The target was an anti-anti-sigma factor from Burkholderiales.

Target sequence: MLILPATITSREARDTQRMLSSALQQEAKAPGEAEVTVDASGLQRFDSAALAVLLECQRLAKAWGKGFVVRHAPSKLSDLARLYGVDTLLMPVAEPAPERVA

Starting nanobody, numbered sequentially along the chain: EVKLVESGGGLVQPGGSLRLSCAASGSIFFLGFAGWYRQTPGKQRDLVADIFSSGRAGYGDSVKGRFTISRDNTKNTVYLQMNSLKPEDTAVYYCYGFGSRNGYYWGQGTQVTVSS

This is the structural model for those sequences.
């Protein structure tokens, strides 16, 4: 399981991407795992750079033949992903989400 | 085999301070990232603080301004200074790190109890 840091802004994005790419490569080599899981429960501060980091992780997981799922995403991150049209790619849901009132 | 060992936990009164240490044994190096999580009975674990090898640190909202994370790369050690402790800070504190072998490593946890 990959673990997000507390802060992912443009200042942290490169270090975060390097760390997660290395961790993802190790997870993707593990037998028996169908999905790479990212735990976002620790993420407190972020901007759109967090989406860029997660999208790169998703692309790498797919390149290794693995599924990709973000767990415990803060609602603001999910909202940002929806705004950029990438929420279903990063946060696939097995059950329908409740309808949201804008 | 790589092992992280936490120390510094214990019982403290509200308003008190504790300093946690996390030392890596074996060949692990805290390359790029290390931090602390805590788990309260009956709740999911919370991020407390983390730090990149550059020294850039992040904090959970509930501890921001009260806790300080630091690292000594020459000793392969990460520290958590906890000030103004509250009963809500009572938890098992787990150290974790990402090493140059492309993996996460976790400690066994150290109990911190804040009570009168």
């Amino acid at each position: 399981m990959l673990i997000l840091p507390a802060t992912i802004t443009s200042r942290e994005a490169r270090d975060t991407q390097r760390m997660l790419s290395s961790a993802l490569q190790q997870e993707a080599k593990a037998p028996g795992e169908a999905e790479v899981t990212v735990d976002a429960s620790g993420l407190q501060r972020f901007d759109s750079a967090a989406l860029a980091v997660l999208l790169e992780c998703q692309r790498l997981a797919k390149a290794w033949g693995k599924g990709f799922v973000v767990r415990h995403a803060p609602s603001k991150l999910s909202d940002l992903a929806r705004l950029y049209g990438v929420d279903t790619l990063l946060m696939p849901v097995a059950e329908p989400a409740p309808e949201r009132v804008a | 085999e790589v092992k992280l060992v936490e120390s510094g936990g214990g019982l403290v009164q509200p308003g008190g301070s504790l300093r946690l240490s996390c030392a890596a044994s074996g060949s692990i190096f805290f390359l790029g990232f290390a931090g602390w999580y805590r788990q309260t009975p009956g709740k999911q674990r919370d991020l407390v603080a983390d730090i990149f090898s550059s020294g850039r640190a992040g904090y959970g909202d509930s501890v921001k301004g009260r806790f300080t994370i630091s690292r000594d790369n020459t000793k392969n050690t990460v520290y958590l200074q906890m000030n103004s402790l509250k009963p809500e800070d009572t938890a098992v504190y787990y150290c974790y790190g990402f090493g140059s072998r492309n993996g996460y490593y976790w400690g066994q946890g150290t109990q911190v109890t804040v009570s009168s």

All structures and binding outcomes described here came from computational prediction, not from measurement.

The first variant made D50R, R56K and Y59F in the binder's CDR2. Asp50 had rested against target Pro5 and Ala6, hydrogen-bonding to the Ala6 backbone. Arg56 had formed a salt bridge with target Glu12 beside the like-charged Arg11, while Tyr59 only grazed target Ala6 and Gln44. The combination was strongly disfavored by the calculation, and the starting design remained the reference. No reliable binding pose emerged. Replacing a short hydrogen-bond acceptor with a long cation at position 50 was a plausible cause, though the mutations could not be judged separately.

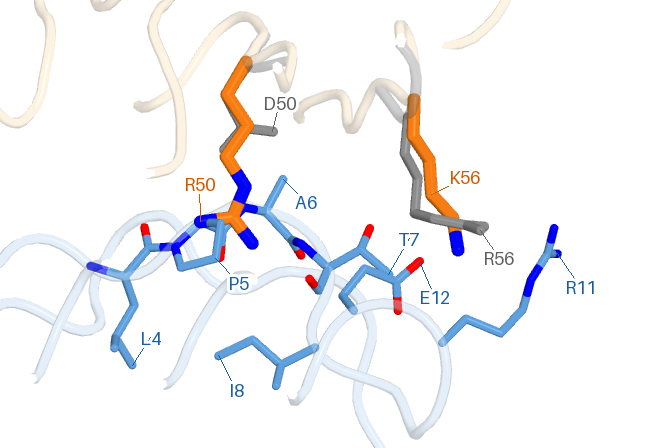
D50R and R56K overlaid on the earlier pose near target Pro5, Ala6, Arg11 and Glu12, with old side chains gray, new ones orange and target residues blue. Throughout, dashed lines are the polar contacts of just the one model drawn; the text goes by what most predictions agree on, which may be fewer bonds.

F33L changed a CDR1 phenylalanine that lay against Pro5 in a target loop and Met19 in a target helix. The mutation was predicted to be beneficial, and this variant became the reference. Leu33 kept both partners, which suggested that a smaller, branched hydrocarbon fitted this nonpolar patch more comfortably than a flat ring.

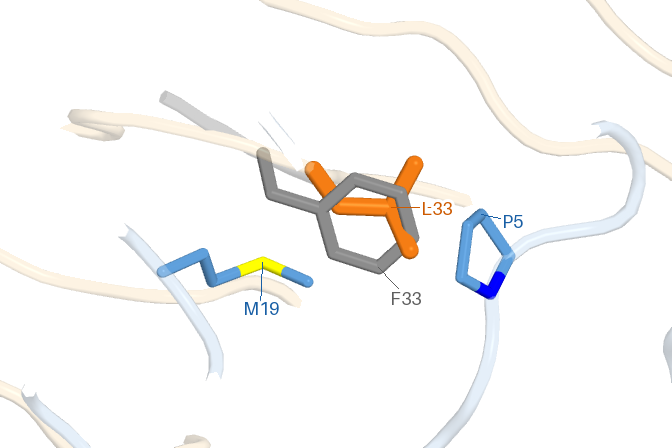
F33L beside target Pro5 and Met19.

In CDR3, Y104V replaced a tyrosine that covered target Leu2 and Ile3 and hydrogen-bonded to the Ile3 backbone. It came out behind in the prediction and was dropped. Val104 made no lasting contact, and binder Asn102 lost target Ser22 and Gln26, although binder Phe98 gained target Leu20. Valine was probably too short to reach the target's N-terminal segment, and its side chain could not form a hydrogen bond.

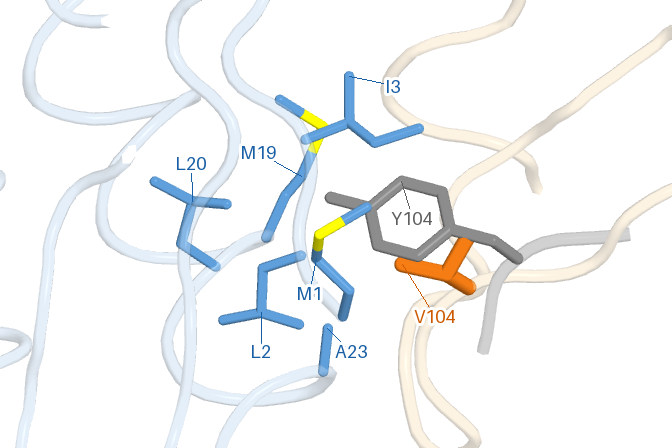
Y104V with target Leu2, Ile3 and neighboring residues.

N102G removed the CDR3 side chain that leaned against Ser22 and Gln26 on the target helix. This was expected to hurt, so the reference stayed as it was. Gly102 only brushed target Ala23 and Gln26. In this version of the loop, asparagine apparently supplied useful contact with a polar stretch of the helix.

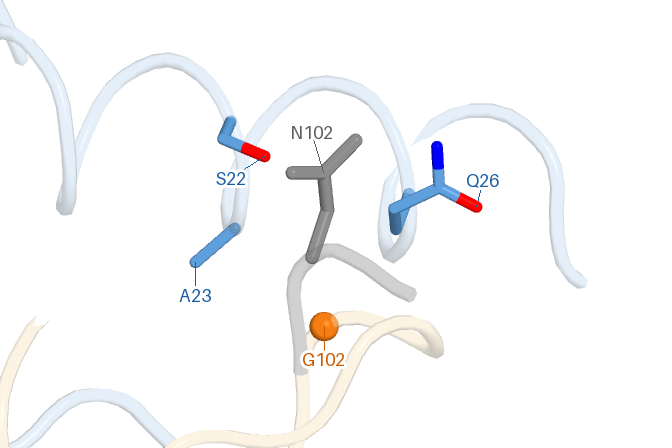
N102G near target Ser22, Ala23 and Gln26.

The next variant paired F52V with Y104V. Binder Phe52, in CDR2, had contacted target Pro5, Glu12 and Asp15, while Tyr104 held target Leu2 and Ile3. The pair was predicted to weaken binding severely and was discarded. The model could not place this binder with confidence. Because Y104V alone had cost less, shrinking Phe52 probably added to the damage, leaving separate parts of the interface without their aromatic rings.

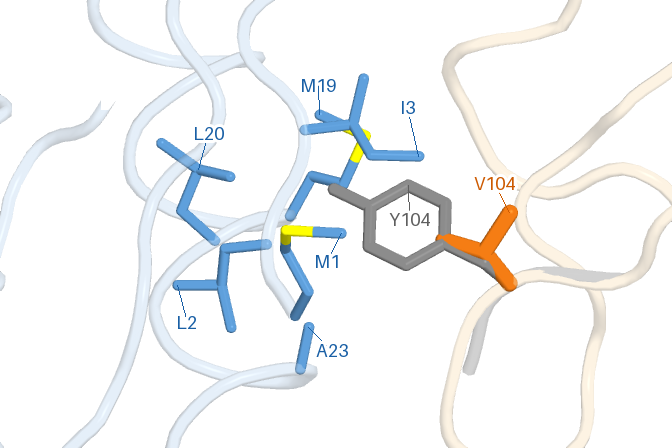
Y104V overlaid on the earlier pose near target Leu2, Ile3 and Ala23.

L33V, D50Y and F52N together altered the binder residues around target Pro5. Leu33 had also touched target Met19, Asp50 had bonded to the target's Ala6 backbone, and Phe52 had reached target Glu12 and Asp15. The variant fell far behind the reference in the prediction and gave no dependable pose. Less nonpolar surface at positions 33 and 52, or a bulky ring in place of the aspartate, could each have contributed.

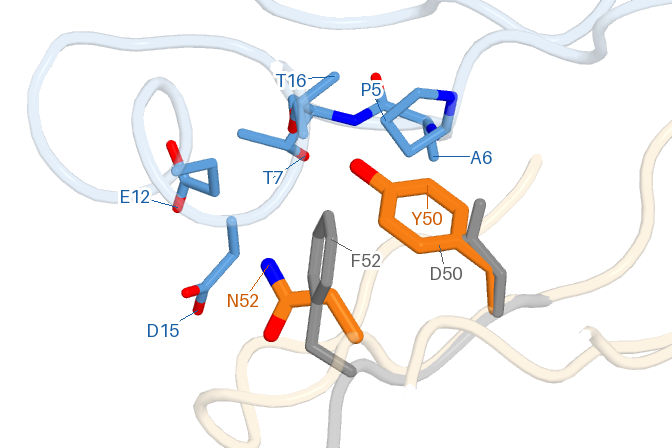
D50Y and F52N overlaid on the earlier pose near target Pro5, Ala6, Glu12 and Asp15.

L33M exchanged the binder leucine lying against target Pro5 and Met19 for an unbranched side chain of similar size. The calculation disfavored it heavily, and leucine was retained. Met33 touched the same residues, while binder Asn102 lost target Ser22 and Gln26. Those contacts did not readily explain so large a penalty. With leucine ahead of both phenylalanine and methionine, the site seemed sensitive to shape as well as hydrophobicity.

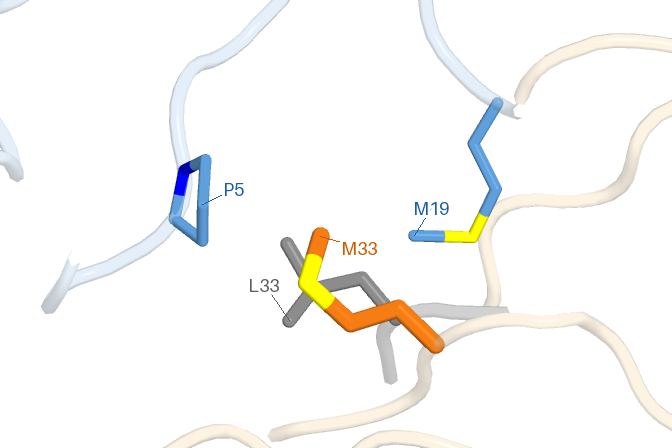
L33M beside target Pro5 and Met19.

F52W and S100Y were then introduced together. Binder Phe52 had been touching target Pro5, Glu12 and Asp15, whereas Ser100 in CDR3 had no persistent partner. The pair was predicted to strengthen binding and became the new reference. Trp52 kept target Pro5 and Asp15, gave up Glu12, and added Thr16 and Met19. Tyr100 lay against target Arg18 and Met19, with its backbone hydrogen-bonded to target Ser22 and Gln26, while binder Asn102 lost its hold on those last two. The larger rings probably helped by covering more of the helix around Met19, although neither could be credited alone.

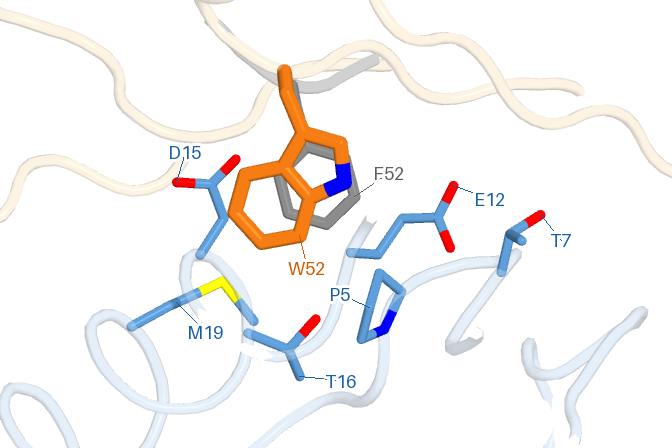
F52W with target Pro5, Glu12, Asp15, Thr16 and Met19.

Another variant combined F29P in CDR1 with R101G and N102G in CDR3. Phe29 had no regular contact with the target, and Arg101 and Asn102 now only skimmed target Gln26. The calculation favored this set, and all three mutations were carried forward. Pro29 stayed clear of the target and Gly102 remained marginal, but the Gly101 backbone hydrogen-bonded to target Gln26. Binder Tyr100 traded its backbone bond to target Ser22 for packing against that residue. The glycines may have let the loop settle against the helix, though an indirect effect of the proline was also possible. N102G had been unfavorable alone, but by this point the asparagine had little contact left to lose.

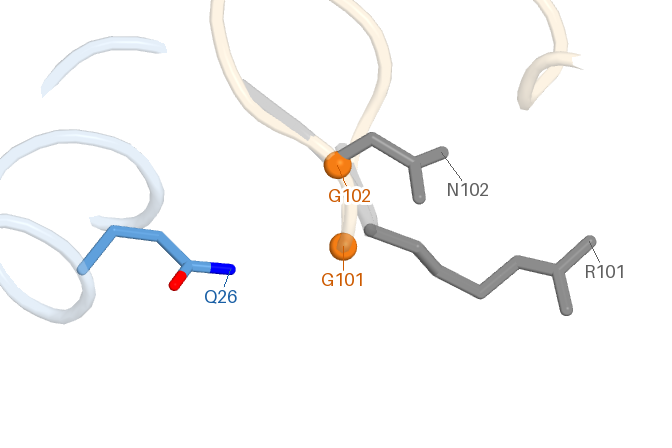
R101G and N102G near target Gln26.

W52P, R56V and Y59N returned to CDR2. Trp52 had spanned target Pro5, Asp15, Thr16 and Met19, Arg56 had paired with target Glu12, and Tyr59 had lain at the fringe of target Ala6 and Gln44. Together they were predicted to be highly deleterious and were not kept. The complex had no well-defined pose. Removing both the broad ring and the salt bridge was a likely cause, and proline may also have distorted the loop.

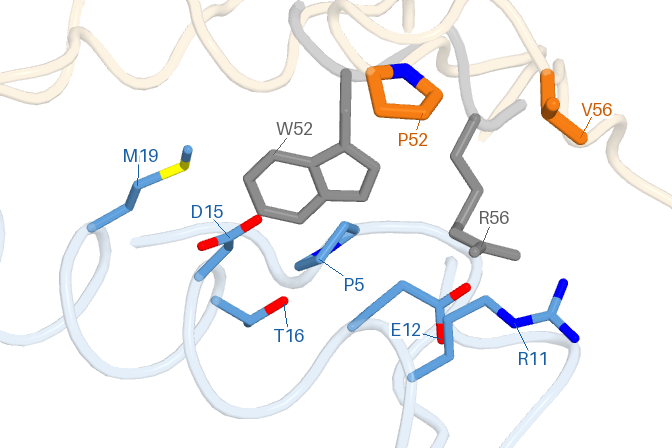
W52P and R56V near target Pro5, Arg11, Glu12, Asp15 and Met19.

I28G in CDR1 and G99I in CDR3 changed positions that made no consistent contact with the target. The pair was predicted to be neutral, leaving the reference in place. Neither new residue engaged the target, and although the backbone of binder Gly101 gained a hydrogen bond to target Ser22, this brought no evident net benefit.

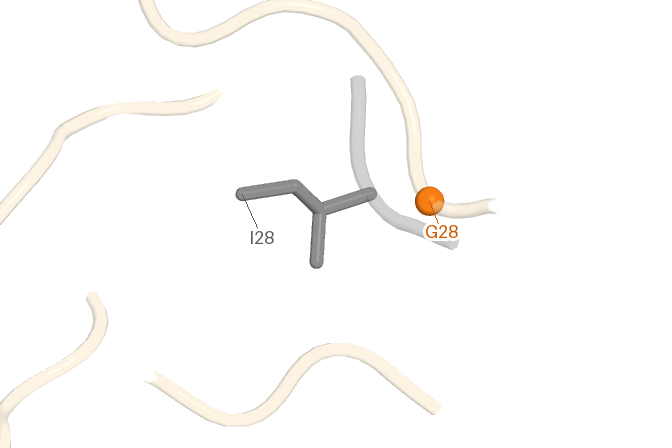
I28G, with no target residue close enough to be drawn.

L33R and F98N altered binder residues that shared target Met19, with Leu33 also touching target Pro5 and Phe98 also touching target Ser22 and Ala23. The variant was expected to hurt binding badly and was set aside. The prediction did not settle on a trustworthy pose. A charge and a polar amide were probably poor partners for this largely nonpolar patch, since burying them would cost their interactions with water.

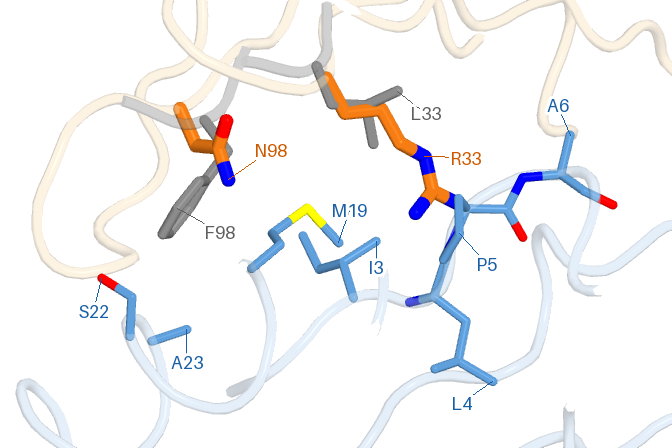
F98N and L33R overlaid on the earlier pose near target Pro5, Met19, Ser22 and Ala23.

G101L and Y104M both fell in CDR3. The Gly101 backbone had bonded to target Gln26, and Tyr104 had contacted target Leu2, Ile3 and Ala23 while bonding to the Ile3 backbone. This variant came out far behind in the prediction and was not adopted. Both hydrogen bonds disappeared, Leu101 merely grazed target Ser22, and Met104 kept only target Leu2. Binder Phe98 and Tyr100 lost target Ser22, and Tyr100 also lost target Arg18. New contacts from binder Tyr37 to target Ile3 and from binder Trp52 to target Glu12 did not compensate. The losses suggested that CDR3 had loosened along the helix.

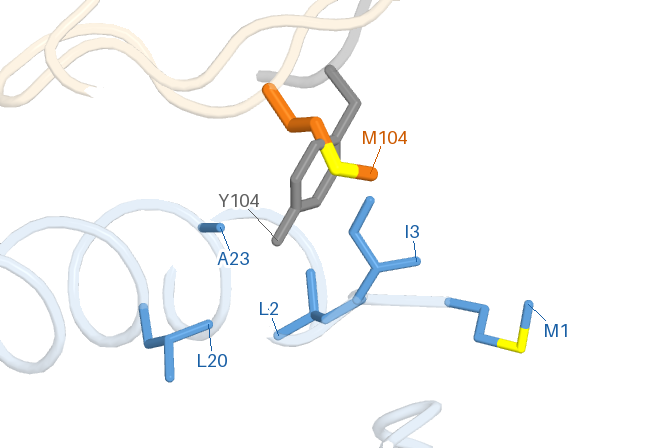
Y104M with target Leu2, Ile3 and Ala23.

Y100D and Y104T replaced the CDR3 tyrosines, the first lying along target Arg18, Met19 and Ser22, and the second over target Leu2, Ile3 and Ala23. The change was predicted to weaken binding, and the tyrosines stayed. Neither new residue maintained a contact, and binder Phe98 lost target Ser22, though binder Tyr37 gained target Ile3. Asp100 formed no salt bridge with target Arg18, suggesting that reach and surface area counted for more here than an opposite charge.

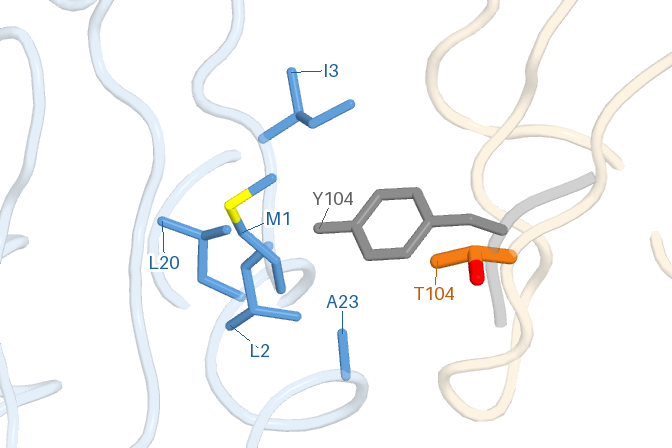
Y104T with target Leu2, Ile3 and Ala23.

R56D, Y100M and G102D were tested as a set. Binder Arg56 had bridged to target Glu12 near Arg11, Tyr100 had covered target Arg18, Met19 and Ser22, and Gly102 had lightly touched target Gln26. The calculation strongly disfavored the variant, and the reference was unchanged. Asp56 formed a salt bridge with target Arg11 instead, Met100 retained only target Arg18, and Asp102 stayed peripheral. Binder Gly101 added a backbone bond to target Ser22. The new polar interactions apparently could not make up for the packing lost at positions 56 and 100, although the penalty could not be assigned to one mutation.

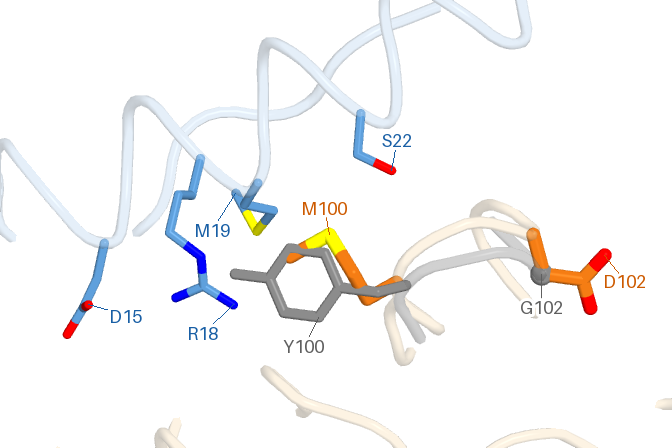
Y100M and G102D near target Asp15, Arg18, Met19 and Ser22.

I28G was also tried alone, removing a CDR1 side chain that had no stable target contact. It was predicted to be deleterious, so isoleucine was kept. Gly28 likewise stayed off the target, yet binder Phe98 and Tyr100 both lost target Ser22. Any effect was presumably indirect, perhaps through loop flexibility. G99I may have offset it in the earlier neutral pair, but the contacts did not establish this.

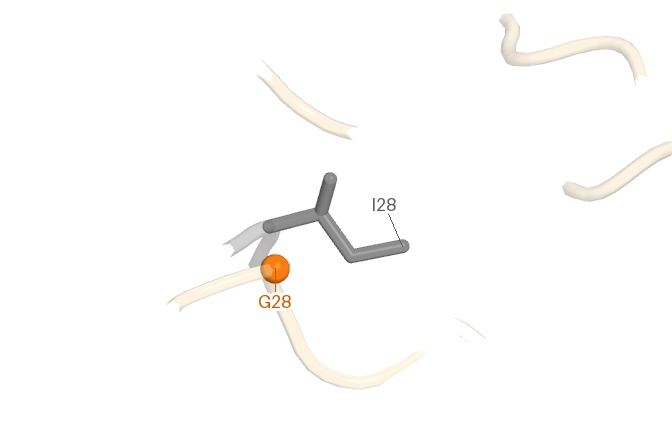
I28G, shown without target residues because none lay close enough.

D50P replaced the binder aspartate that touched target Ala6 and hydrogen-bonded to its backbone. The mutation was predicted to be severely deleterious and was rejected, with no credible pose obtained. Proline's side chain could not make that bond, and its ring may have disrupted the binder's own strand. Every replacement of Asp50 had fared very poorly, but only this one isolated the position.

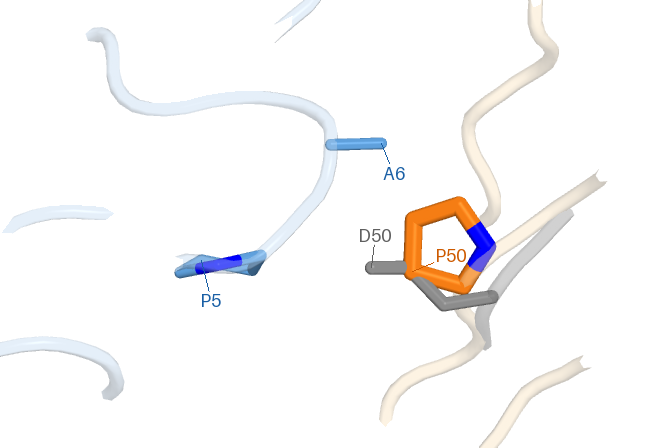
D50P overlaid on the earlier pose near target Pro5 and Ala6.

The best design overall carried F29P, F33L, F52W, S100Y, R101G and N102G. It came out far ahead of the starting nanobody in the prediction, with a confidently modelled interface.

Final sequence: EVKLVESGGGLVQPGGSLRLSCAASGSIPFLGLAGWYRQTPGKQRDLVADIWSSGRAGYGDSVKGRFTISRDNTKNTVYLQMNSLKPEDTAVYYCYGFGYGGGYYWGQGTQVTVSS

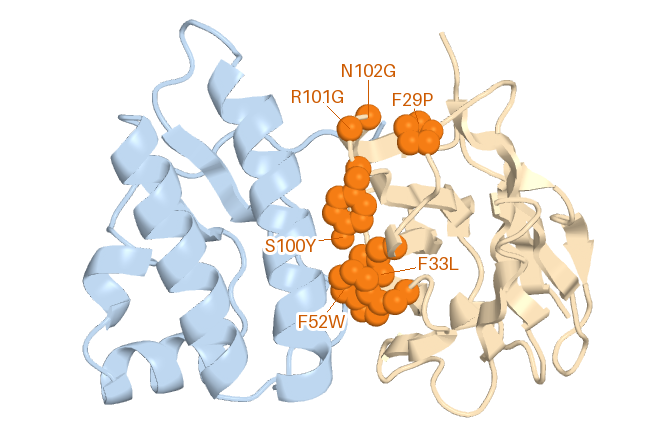
The whole final complex, with the target pale blue, the binder pale orange and side chains that differ from the start as orange spheres.

The predictions favored a binder that held both the target's N-terminal segment and the helix around Met19. Over target Pro5 and Met19, they preferred a compact, branched leucine at binder position 33, alongside broad aromatics at 52, 98 and 100 that covered the helix. On the N-terminal segment, they favored Asp50 and Tyr104, which hydrogen-bonded to the target backbone at Ala6 and Ile3, respectively. Framework Leu47 and Trp106 added contact with the same segment but were never varied. At the edges, the best design paired Arg56 with target Glu12 and used a glycine-rich CDR3 turn to bond to target Gln26.

The calculations argued against methionine at binder position 33, proline at 50, valine at 104 and glycine alone at 28. With less certainty, because the mutations came in groups, they also disfavored smaller replacements for the interface aromatics, polar groups against target Met19, a bulky residue at binder position 101 and a charge reversal at 56.